Q: A helix-borne tyrosine stands out at this site on a Magnetospirillum STAS domain-containing protein. The binder is a nanobody, and both chains are numbered sequentially.

Target: MQYKVQNDGNIALVVLEGQLDFSANDTFEKLLDTLKSSKPAKLVFDLSGLTTIDSVGLGLLYIASEDLQGVPVVLRNPQGYVARLLDLTDASKMFQIERM

Starting binder: EVQLVESGGGLVQPGGSLRLSCAASGVTSPPLLMGWFRQAPGKGREFVATHLAILGGGRTNYADSVKGRFTISRDNAGNSVYLQMNSLRAEDTAVYYCLFIPEVLDPDEDDFEYWGQGTQVTVSS

A model of the two together, with the target as the first chain:
């Protein structure tokens, strides 16, 4: 997994690429530590480049939402299988899902 | 090939209870998700409850219409999922479908979702 953080004022935009799975665990935890210290008003994960997600990857997204209490977490532009999985798990109860 | 066998449906009076069961066979990896959807005549398939196996422990999600009345549970030793349905209402009448999504997904595979054949639940007012 690769990521790029783009801050736009008080909004943290995180662009994800590739596979959000077990191999991403250490990288994602470091990302979360950075996001917690910067205290954004809104966190956006751009999923347009994300090809696969597994139980670890989905768990990491849930952990991000819980760790950043009071910060809205938006999942933007999920594609293919990732989009289908989010629909089947009713992820909109935990995240705001944006399609543009 | 994963196969799902649902049981426990039937006819019940309003306020009554039923317990649905779904057993998965032919499983080669633990499920990422097992759950229940339902479909009333002439309507689309509706989310009911899921058990999601993710990092940090399992998570359960419920449709607002069933929260507090239905409980999803899972057999720790096997690939079975259950739906305890209490305080049943006429609007709960539907065919209930078991859903299984495997942990490991091959993006070249067409079938990553497995559905049971359904079990009828009828709540007669």

What surrounds that tyrosine?

A: Target Tyr81 shares a helix with Arg84, Leu85 and Leu88, near a second helix beginning around Ser55. All structures and outcomes here are computed, with no measured affinity behind them.

Q: Binder Leu33, in CDR1, rests against target Thr89. Does L33H reduce the predicted hold?

A: Yes, the hold is reduced, and no reliable pose emerges. Polar histidine probably suits the nearby target leucines poorly. The start remains the working design.

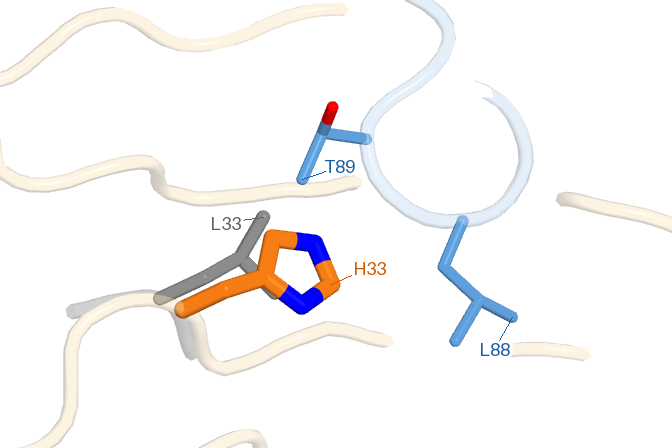
L33H beside target Leu88 and Thr89, with the old side chain gray, the new one orange and target residues blue. Only one of the repeated predictions is pictured each time, with dashes for its possible hydrogen bonds; some don't hold up in repeat predictions, and the text doesn't count them.

Q: Can L33I, at that same Thr89 contact, be regarded as beneficial?

A: Yes, it is predicted to help, and it enters the working design. Ile33 meets target Leu85 and Leu88, which its branched, nonpolar shape may fit better. Binder Arg59 also gains a salt bridge to target Asp90.

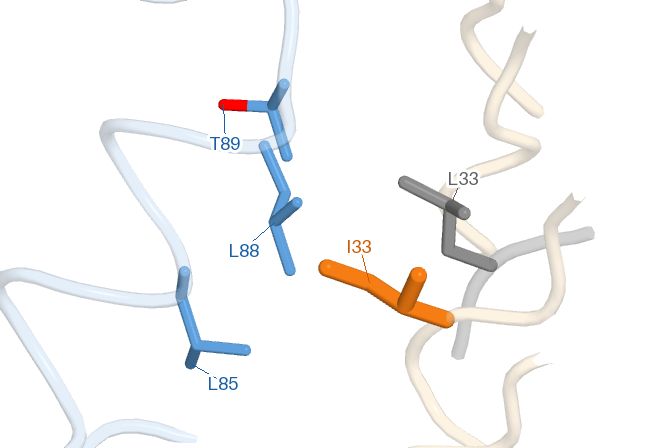
L33I with target Leu85, Leu88 and Thr89.

Q: Binder Glu103, in CDR3, hydrogen-bonds to target Ser55 despite lying against the like-charged Asp54. Does E103K tighten or loosen the modelled complex?

A: It loosens it greatly, leaving no dependable pose, and is dropped. Lysine cannot accept hydrogen bonds, which probably matter more than relieving the repulsion.

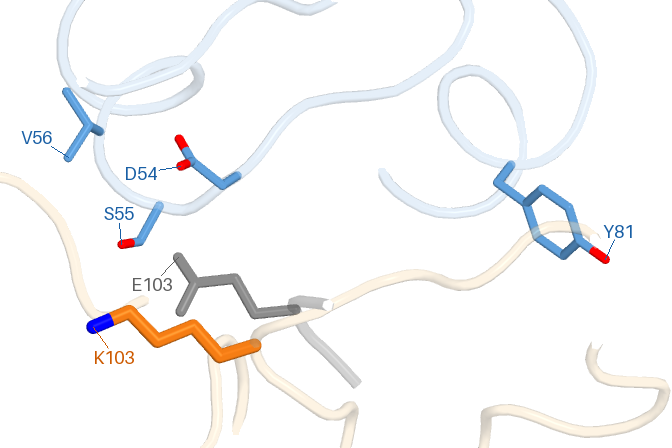
E103K near target Asp54, Ser55 and Val56.

Q: Binder Leu105 touches target Tyr81, and binder Glu113 pairs with target Arg84. Any benefit from L105V with E113N?

A: None. The pair is a large predicted liability and is discarded. The pose is uncertain; losing the salt bridge or shortening the leucine could be responsible.

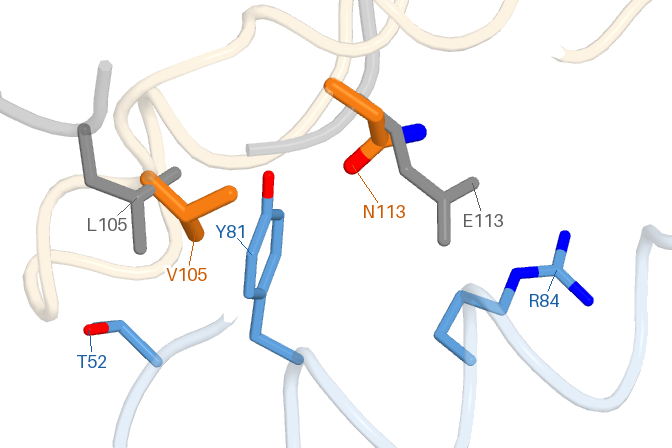
L105V and E113N overlaid on the earlier pose, with target Tyr81 and Arg84.

Q: Binder Ile54, in CDR2, covers target Ser55, Leu58 and Gly59, while binder Ile101 meets target Leu85. Do I54V and I101H weaken the hold?

A: Yes, the predicted hold is far weaker, without a trustworthy pose, so neither stays. Either change could spoil nonpolar packing.

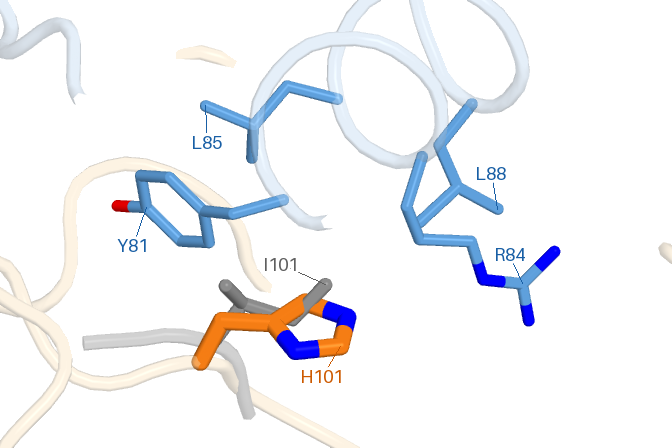
I101H overlaid on the earlier pose, with target Tyr81, Leu85 and Leu88.

Q: Binder Leu105 still lies on target Tyr81, and binder Asp111 has no steady partner. Are L105Y and D111E beneficial?

A: Yes, the prediction improves and both are kept. Tyr105 only grazes target Gln19 and Thr52, and Glu111 remains unpartnered. Binder Val104 and Pro107 now reach target Tyr81, so the loop may settle better.

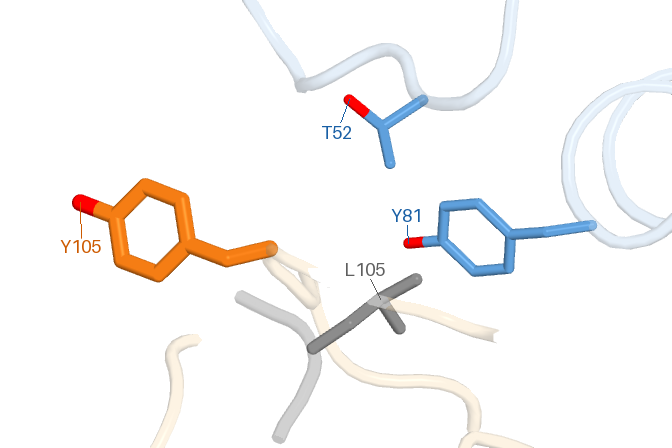
L105Y with target Thr52 and Tyr81.

Q: Binder Leu32 touches target Ser55, Leu58 and Leu85; binder Ile101 touches Leu85; binder Phe112 touches target Tyr81 and Arg84. Do L32M, I101Y and F112Y tighten or loosen the complex?

A: They loosen the modelled complex greatly and are dropped. Tyr101 adds a hydrogen bond to the target's Tyr81 backbone, but Met32 leaves Leu58 and the bridge to target Asp90 disappears. Extra bulk may displace the binder.

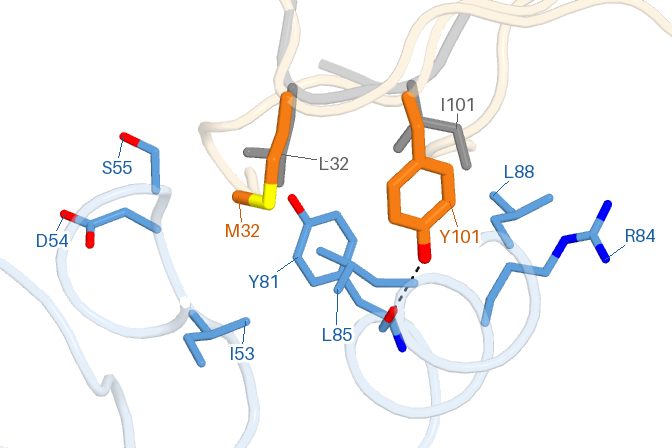
L32M and I101Y with target Ser55, Tyr81, Leu85 and Leu88.

Q: From those same contacts at Leu32 and Phe112, any benefit from L32I with F112Y?

A: Yes, a predicted benefit, and both carry forward. Ile32 trades target Leu58 for Asp54, Tyr112 keeps its partners, and binder Leu55 gains target Leu60 and Ile63. This suggests F112Y alone does not explain the previous step.

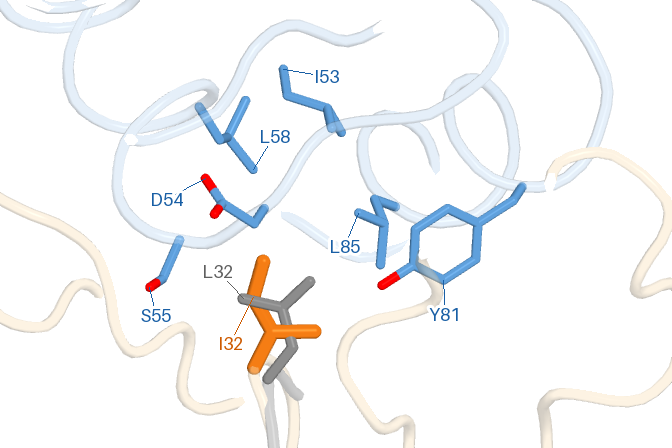
L32I with target Asp54, Ser55, Leu58 and Leu85.

Q: Binder Glu103 bonds to target Ser55, Tyr105 now makes a backbone bond to target Gln19, and Glu113 pairs with target Arg84. Do E103R, Y105R and E113A reduce the hold?

A: Yes, sharply in the prediction, and they are discarded. No credible pose remains, plausibly because both acidic anchors are gone.

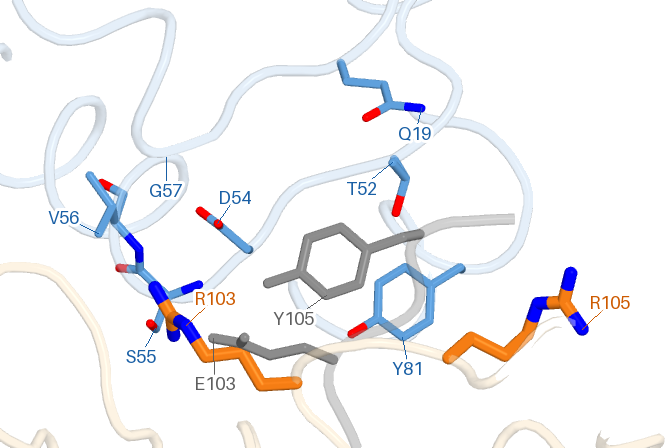
E103R and Y105R overlaid on the earlier pose, with target Gln19, Asp54 and Ser55.

Q: Binder Arg59 lies on target Tyr62 and bridges target Glu66 and Asp90; binder Pro107 touches target Thr51. Are R59Y and P107D beneficial?

A: No, they are predicted to be very detrimental and are dropped. Tyr59 keeps the ring contact and hydrogen-bonds to Glu66, but cannot form salt bridges. Asp107 only brushes Thr51, and losing proline may also relax the loop.

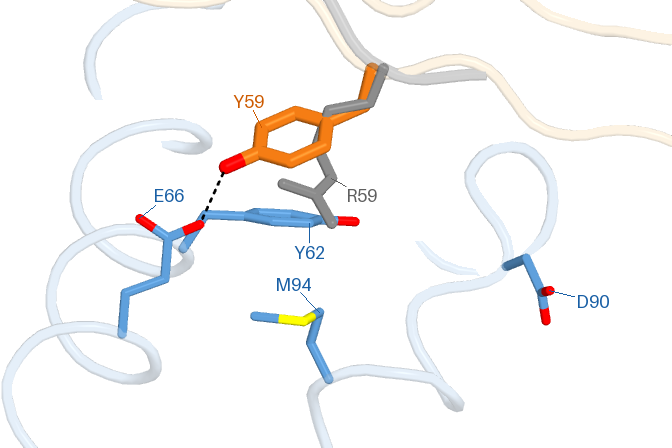
R59Y with target Tyr62, Glu66 and Asp90.

Q: Binder Ile54 spans target Ser55 to Tyr62, Ile101 grazes the target's Tyr81 helix, and Tyr105 contacts target Gln19 and Asp54. Do I54Y, I101G and Y105F tighten or loosen things?

A: The modelled complex loosens greatly, with no settled pose, so none stays. Crowding at binder position 54 or a floppier CDR3 are possible causes.

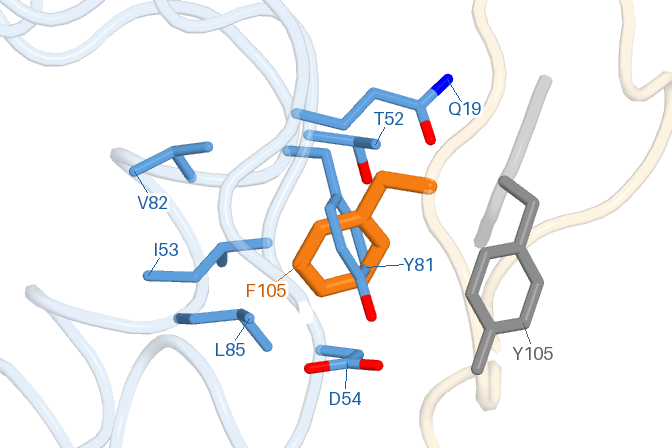
Y105F overlaid on the earlier pose, with target Gln19, Thr52 and Asp54.

Q: Binder Tyr112 lies against target Tyr81 and Arg84. Any benefit from Y112P?

A: None. It is a large predicted liability and is rejected. Proline hardly reaches Tyr81, and binder Val104 loses its backbone bonds to target Thr52 and Tyr81. The aromatic ring probably both covers the helix and supports the loop.

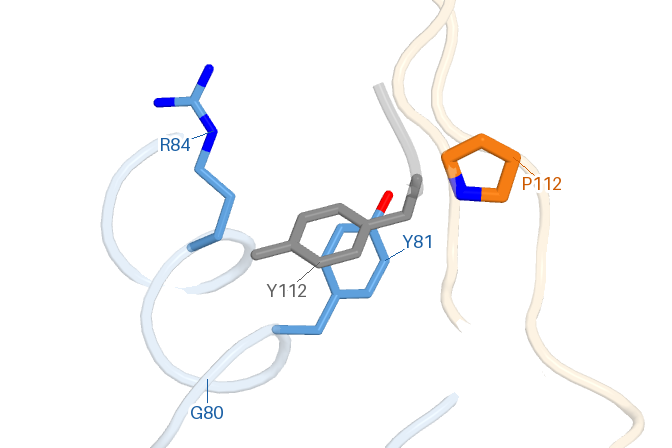
Y112P with target Gly80, Tyr81 and Arg84.

Q: Binder Ile32 touches target Asp54, Ser55 and Leu85, while binder Val104 has those two backbone bonds and rests on Tyr81. Do I32L and V104R reduce the hold?

A: Yes, the predicted hold falls steeply, and both are dropped. Leu32 regains target Leu58, but backbone bonds vanish at binder positions 102, 104 and 105. Leucine is tolerated at 32 in earlier designs, making arginine the likelier cause.

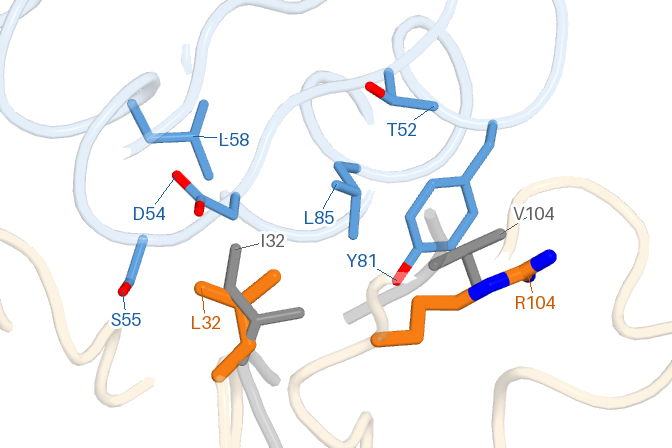
I32L and V104R with target Thr52, Leu58 and Tyr81.

Q: Binder Ile33 sits on target Leu85 and Leu88, and binder Leu99 skims Leu88. Are I33D and L99V beneficial?

A: No, they are highly detrimental in the model and are discarded. The pose is unreliable; burying a charge against leucines is probably costly.

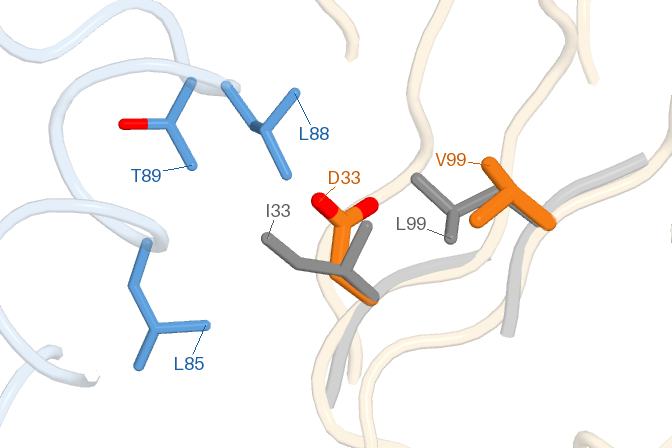
I33D and L99V overlaid on the earlier pose, with target Leu85, Leu88 and Thr89.

Q: Binder Ala53 grazes target Ser55, to which binder Glu103 hydrogen-bonds. Do A53H and E103S tighten or loosen the complex?

A: They loosen the modelled complex, so neither stays. His53 remains marginal, while Ser103 seems too short to keep the Ser55 bonds. Binder Val104 also loses its backbone bonds.

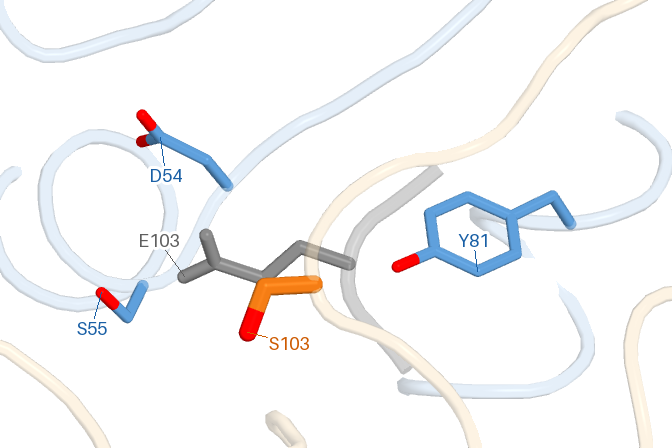
E103S with target Asp54, Ser55 and Tyr81.

Q: Binder Ile33 meets target Leu85 and Leu88, binder Pro102 and Val104 bond through their backbones to target Tyr81, and Val104 also to target Thr52. Any benefit from I33A, P102L and V104I?

A: Yes, a predicted benefit, and all three join the working design. Leu102 keeps its bond, Ile104 packs against Thr52 and Tyr81, and Ala33 makes only light contact. Binder Ile32 gains target Leu58, but the Asp90 bridge and position 104's backbone bonds go. The contacts do not clearly explain the gain.

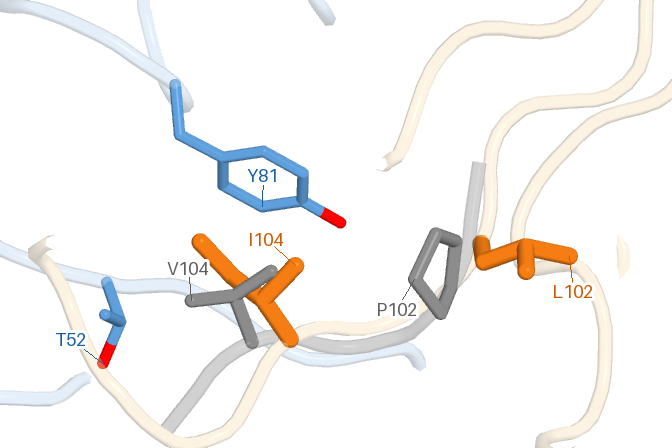
P102L and V104I with target Thr52 and Tyr81.

Q: Binder Ala33 brushes target Leu85 and Thr89, Ile54 covers target Ser55, Leu58, Gly59 and Tyr62, and Leu99 touches target Leu88. Do A33V, I54F and L99F reduce the hold?

A: Yes, the predicted hold is greatly reduced, and all are dropped. Val33 and Phe99 keep their partners, but Phe54 loses Leu58 and Tyr62, and binder Leu55 loses its backbone bond to Ser55. The ring may fit poorly against that helix.

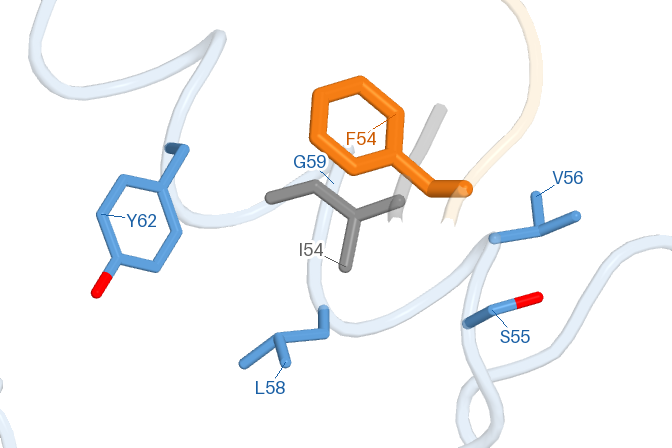
I54F with target Ser55, Leu58, Gly59 and Tyr62.

Q: Which design comes out best overall?

A: The one carrying L32I, L33A, P102L, V104I, L105Y, D111E and F112Y. It is predicted to bind far better than the start, with a confidently modelled interface.

Final binder: EVQLVESGGGLVQPGGSLRLSCAASGVTSPPIAMGWFRQAPGKGREFVATHLAILGGGRTNYADSVKGRFTISRDNAGNSVYLQMNSLRAEDTAVYYCLFILEIYDPDEDEYEYWGQGTQVTVSS

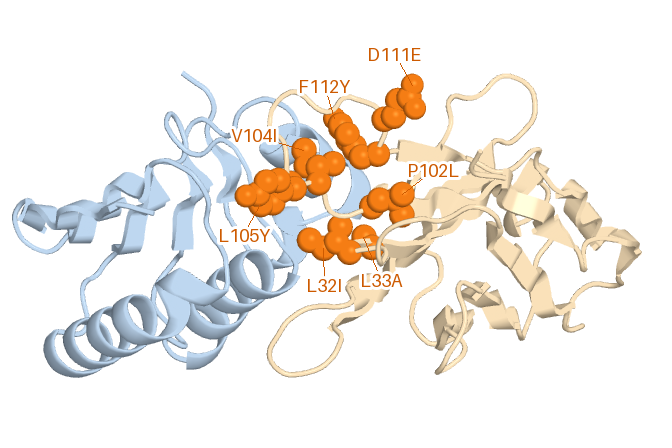
The final complex, with the target pale blue, the binder pale orange and side chains that differ from the start as orange spheres.

Q: What does this target want from a binder?

A: The predictions favor nonpolar side chains at binder positions 32, 33, 99 and 101, over target Leu85 and Leu88, and binder Ile54 and Leu55 along the target's Ser55 helix. Around target Tyr81, they favor an aliphatic residue at binder 104 and an aromatic one at 112, with Tyr105 reaching toward target Gln19. The favored polar anchors are binder Glu103 on target Ser55, binder Glu113 on target Arg84 and binder Arg59 on target Glu66.

The predictions argue against polar residues at binder 33, a positive charge at 103 and proline at 112. Rings at 54 or 101, arginine at 104 and removal of either of those salt bridges also look unfavorable, though that evidence comes only from combined changes.